# A nanobody on an antibiotic biosynthesis monooxygenase, mutation by mutation

The target is an antibiotic biosynthesis monooxygenase from the Terrabacteria group. Every structure and every outcome described here is computed by a model, not measured in an experiment.

Target sequence: MFVHMSIHHPKPGKSEDLIASMHRFGSALEGAAGLREVHTLKDSRTGKLIGLAIWESEEAFRAGVSAARSAVENDPLEDWEEASEGFWLSKV

Starting nanobody, numbered sequentially along the chain: QVQLQESGGGLVQAGGSLRLSCAASGSTYPIYEMGWYRQAPGKEREFVATILDSRRAYYADSVKGRFTISRDNAKNTVYLQMNSLKPEDTAVYYCAVELRRPRFKGLGRLYWGQGTQVTVSS

Backbone model:
């Protein structure tokens, strides 16, 4: 099991634009070989947005993610978020 | 804006070898990920191989054991050594890179090259 997690720090008034971008990313992942789950989540305490994708393996993630990157490649993310973080996680 | 220049494509007989190169220039940020994708006529673009700035590499199952990806960080250049080539490897090969930008440390945008044709004949 491999998990890709992202944390996004939206700019004031831009959460909805950022959520829409994250949904386009997640929709483009659907049907990828080895994808198990994809979710867009909100931290109710801080307003941070979290993308979560669960894969059979890191190789499946690397092979499948390019379509989703293409789906949002023209989104002006620097206008919508102050920062982002990524986590490439294996089960322990 | 980063610019990518692929080279090394061409016509080769089955069982032969080719080495692709892709030089990145004009980037104001370090290059985190460099990789190769390919598109055959009538098919979708597919992942071939990628290599991180740590030099950890990942390969599509169809090319494991035959292709080797490497990078030269001083030259911002990625290479794909393609051995034991087969007719099904015939495609346009695209270089792609991801930049490591301040404060944006998640999965980033890919910048794409123009592509180089690889043709494997029997």
């Amino acid at each position: 099991m491999f998990v890709h997690m992202s944390i996004h720090h939206p700019k004031p008034g831009k959460s909805e634009d950022l959520i829409a971008s994250m949904h386009r990313f997640g929709s483009a992942l659907e049907g990828a070989a080895g994808l198990r789950e994809v979710h867009t989540l909100k931290d109710s305490r801080t307003g941070k947005l979290i993308g979560l994708a669960i894969w059979e393996s890191e190789e499946a993630f690397r092979a499948g993610v390019s379509a989703a990157r293409s789906a949002v490649e023209n989104d002006p993310l620097e206008d919508w978020e102050e920062a982002s973080e990524g986590f490439w996680l294996s089960k322990v | 804006q980063v610019q990518l220049q692929e080279s090394g494509g061409g016509l080769v007989q089955a069982g032969g070898s080719l080495r692709l190169s892709c030089a990145a220039s004009g980037s104001t940020y370090p290059i985190y990920e460099m990789g190769w994708y390919r598109q055959a006529p009538g098919k979708e673009r597919e992942f071939v191989a990628t290599i991180l700035d740590s030099r950890r590499a990942y390969y599509a199952d169809s090319v494991k054991g035959r292709f080797t990806i490497s990078r030269d960080n001083a030259k911002n250049t990625v290479y794909l050594q393609m051995n034991s080539l087969k007719p099904e490897d015939t495609a346009v090969y695209y270089c792609a890179v991801e930049l490591r930008r301040p404060r944006f440390k998640g999965l980033g945008r890919l910048y794409w090259g123009q592509g180089t044709q690889v043709t494997v004949s029997s």

## The CDR3 loop and the target's Glu82 to Ser84 strand

Thinking about Arg109Pro for the binder. Worth it?

Result: Not for binding; no change is predicted. Arg109 sits late in the binder's CDR3, where its side chain only grazes the target's Arg69 and Glu73. Pro109 makes no steady contact with the target at all. Since the arginine was contributing so little, there was probably little to lose. The mutation is not carried forward, and the starting nanobody remains the best design so far.

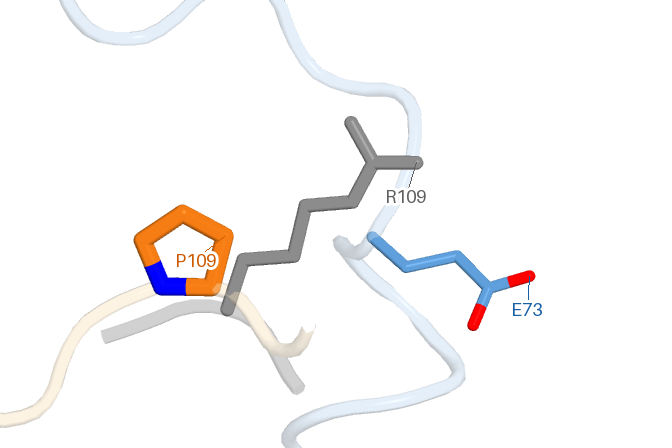
Arg109Pro, with the old side chain in gray, the new one in orange and the target's Glu73 in blue. Each close-up shows one of several predicted models, with close polar atoms joined by dashes; the text follows the consensus of the predictions, so the two can differ.

Is binding impaired by Arg103Thr?

Result: Yes, severely impaired, according to the prediction. In the best design so far, the side chain of the binder's Arg103 hydrogen-bonds to the backbone of the target's Glu82 and rests against Ala83, while its backbone pairs with the backbone of Ser84. With Thr103, the model cannot settle on a reliable placement, so no new contacts can be read. A plausible reason is reach: threonine is much shorter than arginine and carries no charge. Arg103 stays.

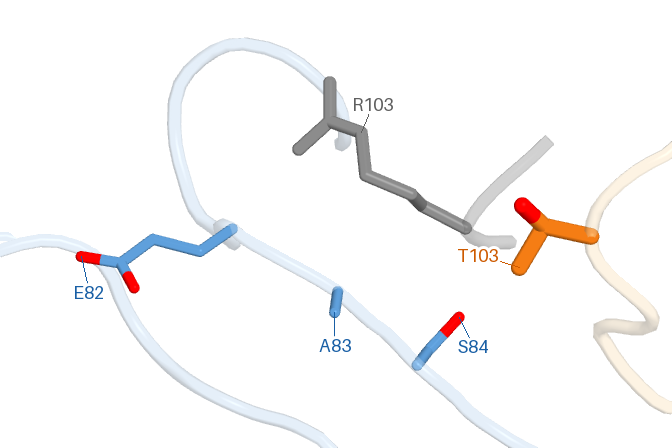
Arg103Thr, shown with the target's Glu82, Ala83 and Ser84.

Would swapping the best design so far for the Phe104Trp variant improve our hit against the target?

Result: No, the prediction is a lateral change. Phe104 is the neighbor of Arg103 in the binder's CDR3, and it lies against the target's Glu78, Glu81, Glu82 and Ala83. Trp104 covers the same four residues. Both side chains are large and aromatic, which probably explains why one can stand in for the other here. With nothing gained, the design keeps Phe104.

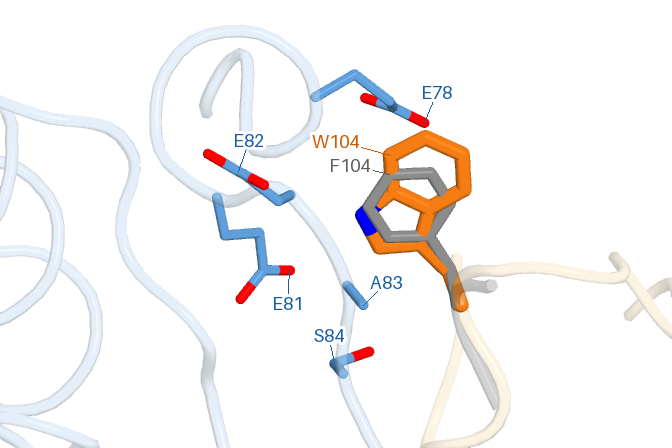
Phe104Trp, shown with the target's Glu78, Glu81, Glu82, Ala83 and Ser84.

## The target's arginines and the pocket beside them

In a hypothetical where the best design so far acquires Glu33Trp, which direction would binding move?

Result: Downward, most likely, and by a large margin. Glu33, in the binder's CDR1, forms salt bridges with two target arginines, Arg62 and Arg69. Trp33 leaves the model without a trustworthy pose, so its contacts remain unknown. What is certain is that tryptophan has no negative charge to offer two positive partners, and that loss is the likely cause. Glu33 is retained.

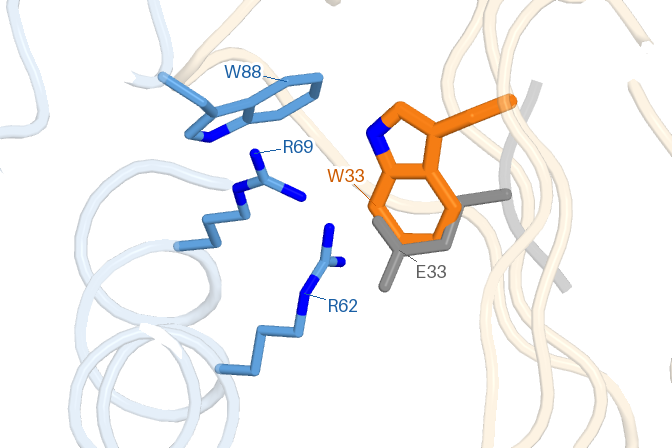
Glu33Trp, shown with the target's Arg62, Arg69 and Trp88.

Does Leu107Ser strengthen how the binder holds onto the target?

Result: No, binding is predicted to become far weaker. Leu107 is a CDR3 residue of the binder that nestles among the target's His4, Phe25, Phe61 and Arg69, two of them aromatic and greasy. Ser107 gives no dependable pose to inspect. Serine is small and polar, so it probably cannot replace the nonpolar surface that leucine buries there. The best design so far is unchanged.

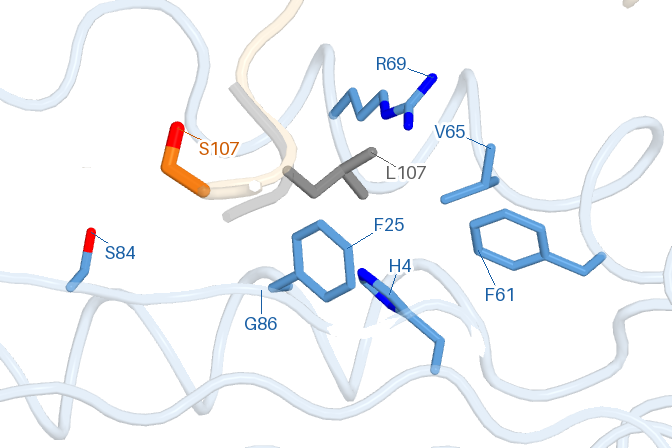
Leu107Ser, shown with the target's His4, Phe25, Phe61, Val65, Arg69, Ser84 and Gly86.

Thinking about Arg103Ser for the binder. Worth it?

Result: Probably not; binding is predicted to fall a long way. This round returns to the binder's Arg103, whose side chain holds the backbone of the target's Glu82 and touches Ala83. As with threonine at this position, the model finds no placement for Ser103 that it can stand behind. Serine is also short and uncharged, so the same inference fits both: the position seems to need a long side chain, a positive charge, or both. Arg103 stays.

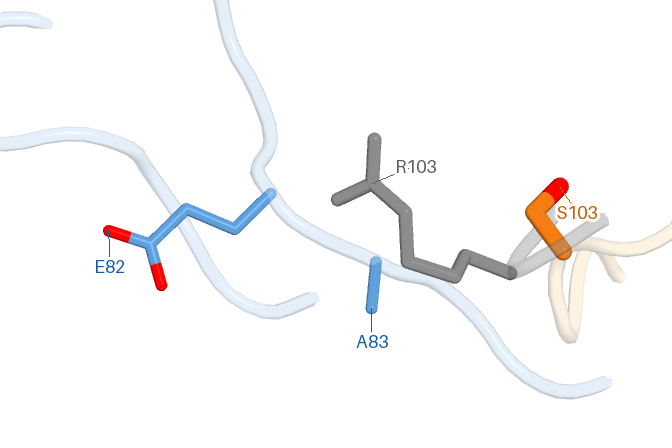
Arg103Ser, shown with the target's Glu82 and Ala83.

## Position 98 and its surroundings near Arg69

Is binding impaired by Glu98Ser?

Result: Not at all; the prediction is that it is enhanced. Glu98, at the start of the binder's CDR3, forms a salt bridge with the target's Arg69. Ser98 gives that up and makes only light contact with the same arginine. The listed contacts therefore do not explain the gain. One possibility is that Glu98 was partly redundant, because the binder's Glu33 also pairs with Arg69. The mutation is carried forward, and the design with Ser98 becomes the best so far.

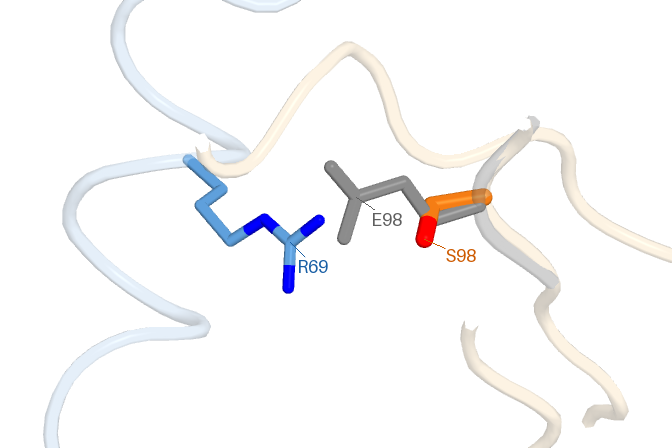
Glu98Ser, shown with the target's Arg69.

Would swapping the best design so far for the Leu110Val variant improve our hit against the target?

Result: No, a large setback is predicted. Leu110, near the end of the binder's CDR3, lies against the target's Arg69. For Val110 the model offers no pose worth reading. Valine is nonpolar like leucine but smaller, so it may fill the space less well. Even so, the contacts do not account for so large a drop from so modest a change. Leu110 is kept.

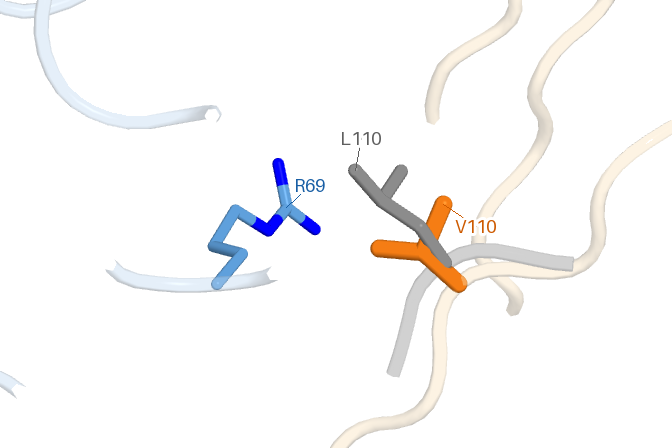
Leu110Val, with the variant laid onto the earlier design's pose, shown with the target's Arg69.

In a hypothetical where the best design so far acquires Glu33Leu, which direction would binding move?

Result: Downward, most likely, and steeply. The binder's Glu33 still bridges the target's Arg62 and Arg69, and Glu98 is no longer there to share Arg69. Leu33 has no confidently modeled position. Leucine is uncharged, as tryptophan is, and both are predicted to do very badly here despite their different sizes. Missing negative charge is the simplest inference that covers the two. Glu33 stays.

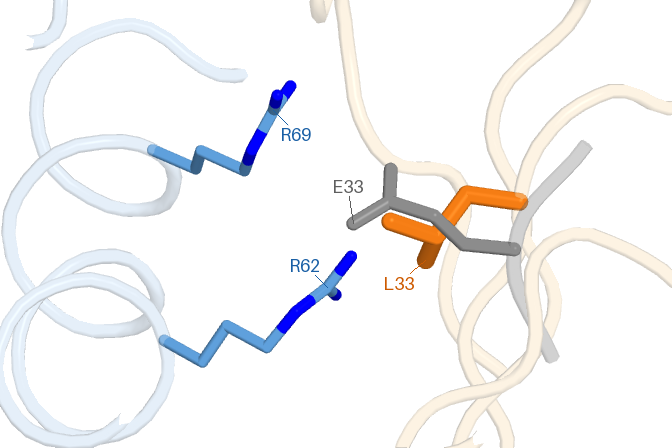
Glu33Leu, shown with the target's Arg62 and Arg69.

Does Ser98Val strengthen how the binder holds onto the target?

Result: No, binding is predicted to get weaker. Ser98 has only a light touch on the target's Arg69, and Val98 has much the same. The visible difference lies elsewhere: the binder's Lys64 loses its salt bridge with the target's Glu59. That loss may contribute, as may the swap of a polar side chain for a nonpolar one beside a charged arginine. The design keeps Ser98.

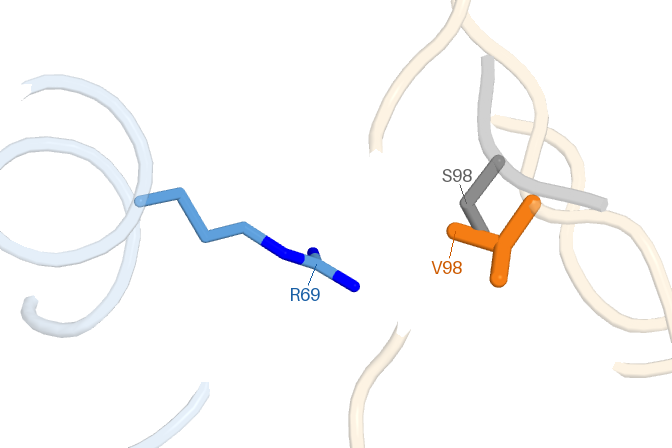
Ser98Val, shown with the target's Arg69.

## Phe104 and CDR2, facing the target's acidic residues

Thinking about Phe104Lys for the binder. Worth it?

Result: Probably not; binding is predicted to fall sharply. The binder's Phe104 spreads over the target's Glu78, Glu81, Glu82 and Ala83. Lys104 swaps that broad contact for a salt bridge with Glu81. A positive charge looks sensible among so many acids, yet the prediction suggests that one charge pair does not repay the loss of the aromatic surface. Phe104 remains in place.

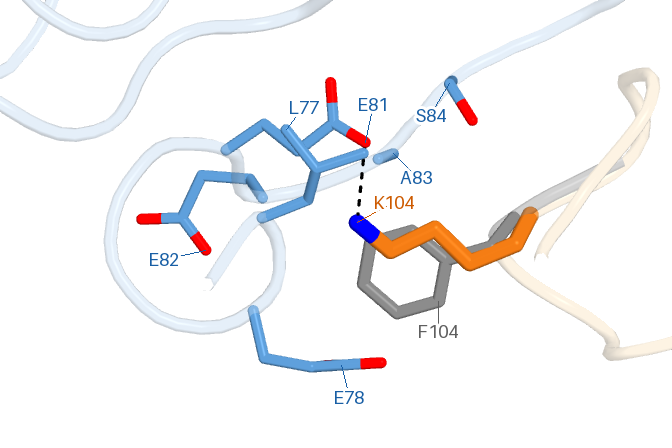
Phe104Lys, shown with the target's Leu77, Glu78, Glu81, Glu82, Ala83 and Ser84.

Is binding impaired by Tyr58Phe?

Result: Not at all; the prediction is that it is enhanced. Tyr58, in the binder's CDR2, hydrogen-bonds to the target's Glu58 and lies against Glu58, Glu59 and Arg62. Phe58 loses the hydrogen bond along with the hydroxyl group but keeps all three packing contacts. The aromatic ring seems to be the part that matters, though the contacts alone do not show why losing the hydroxyl should help. The mutation is carried forward, so the best design so far now has both Ser98 and Phe58.

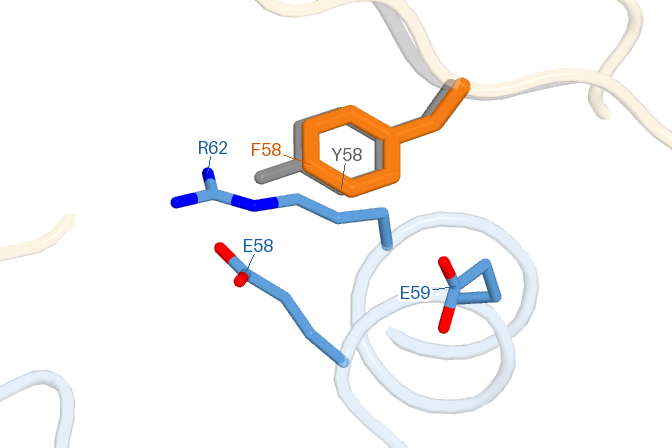
Tyr58Phe, shown with the target's Glu58, Glu59 and Arg62.

Would swapping the best design so far for the Phe104Leu variant improve our hit against the target?

Result: No, a setback is predicted. Leu104 still reaches the target's Glu78, Glu81 and Ala83, but it loses the contact with Glu82 that the binder's Phe104 makes. Leucine is nonpolar yet smaller than phenylalanine and has no aromatic ring, so it probably covers this patch less completely. The best design so far is left as it was.

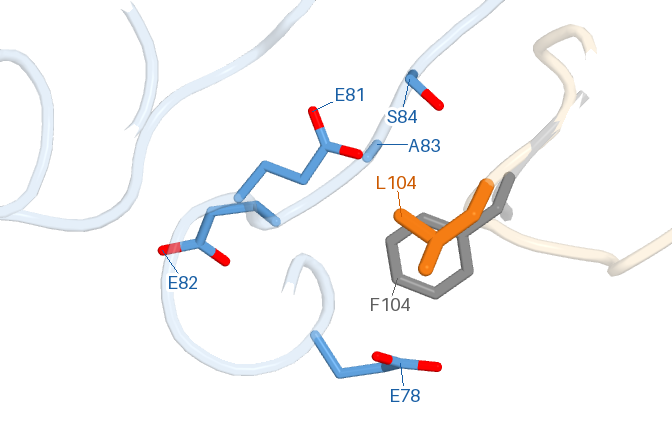
Phe104Leu, shown with the target's Glu78, Glu81, Glu82, Ala83 and Ser84.

In a hypothetical where the best design so far acquires Phe104Val, which direction would binding move?

Result: Downward, most likely, and a long way. Val104 loses all four of the contacts made by the binder's Phe104 and only brushes the target's Ser84. The binder's Leu107 also lets go of the target's Phe25. Valine is smaller still than leucine, and the prediction is harsher, which fits the idea that this position needs bulk. Phe104 is retained.

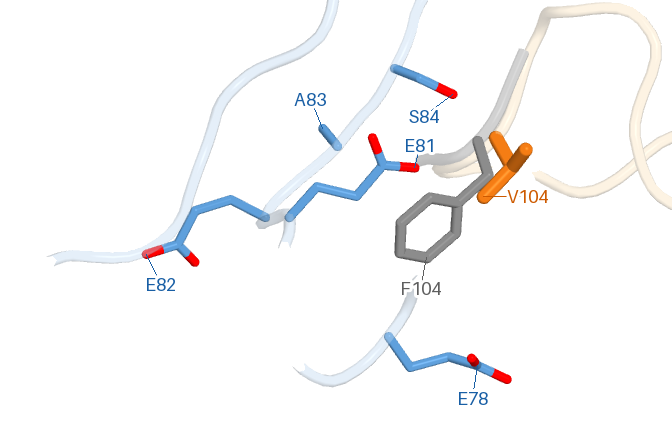
Phe104Val, shown with the target's Glu78, Glu81, Glu82, Ala83 and Ser84.

Does Glu33Leu strengthen how the binder holds onto the target?

Result: No, binding is predicted to become far weaker. This mutation has appeared before, but this time it is made on a design that also carries Phe58. The binder's Glu33 again pairs with the target's Arg62 and Arg69, and Leu33 again lacks a pose the model trusts. The change in CDR2 does not rescue it, consistent with a need for negative charge here. Glu33 stays.

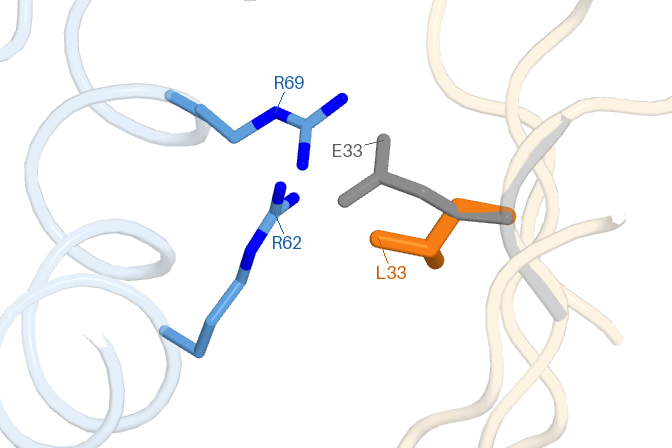
Glu33Leu, with the variant laid onto the earlier design's pose, shown with the target's Arg62 and Arg69.

Thinking about Phe58Leu for the binder. Worth it?

Result: Probably not; binding is predicted to fall. Leu58 keeps contact with the target's Glu58 and Arg62 but loses Glu59. Nearby, the binder's Leu52 comes away from Arg62. The binder's Asp61 gains a backbone hydrogen bond to Glu59, but its own negative charge now sits close to that acid. Leucine's smaller, non-aromatic side chain probably covers less of the surface. Phe58 is kept.

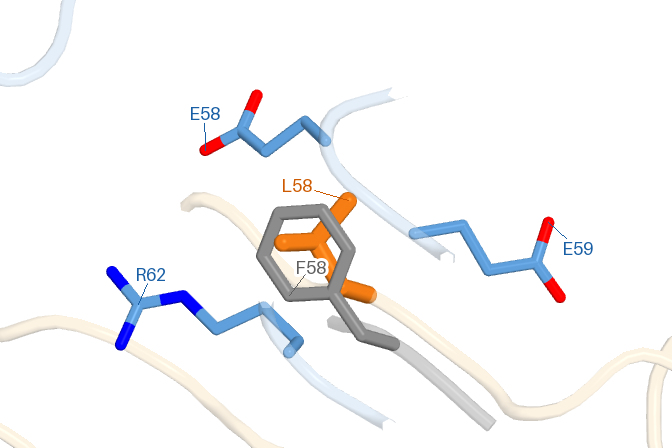
Phe58Leu, shown with the target's Glu58, Glu59 and Arg62.

## The resulting design

The overall best is the starting nanobody with Glu98Ser + Tyr58Phe. It is predicted to bind far better than the start, although confidence in its modeled interface is only moderate.

Final nanobody: QVQLQESGGGLVQAGGSLRLSCAASGSTYPIYEMGWYRQAPGKEREFVATILDSRRAFYADSVKGRFTISRDNAKNTVYLQMNSLKPEDTAVYYCAVSLRRPRFKGLGRLYWGQGTQVTVSS

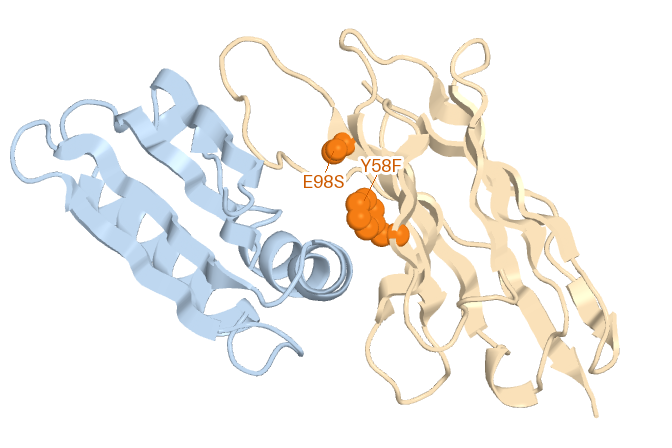
The whole final complex, with the target in pale blue, the binder in pale orange and the side chains that differ from the start as orange spheres.

## What this target wants from a binder

The predictions favor a negative charge at binder position 33, facing the target's Arg62 and Arg69. Tryptophan and leucine both fail badly there. A second acid at position 98 appears unnecessary: small, polar serine is preferred to glutamate, and also to valine.

Position 103 favors arginine, which reaches the backbone of the target's Glu82; threonine and serine are poor substitutes. Position 104 favors a large aromatic side chain over the target's Glu78 to Ala83 stretch. Phenylalanine and tryptophan rank about equally, leucine is worse, and valine and lysine are far worse. Acidic surroundings alone are therefore no reason to place a lysine there.

Position 58 also favors an aromatic ring, with phenylalanine ahead of both tyrosine and leucine. Leucine is favored at 107, among the target's His4, Phe25 and Phe61, and at 110, against Arg69, though each rests on a single substitution. Position 109 looks tolerant, at least of proline.

What to avoid, then, is removing the charge at 33, shortening 103, or shrinking the nonpolar side chains at 58, 104, 107 and 110. Other modeled contacts, such as the binder's Arg101 with the target's Glu78, were never varied, so their importance remains open.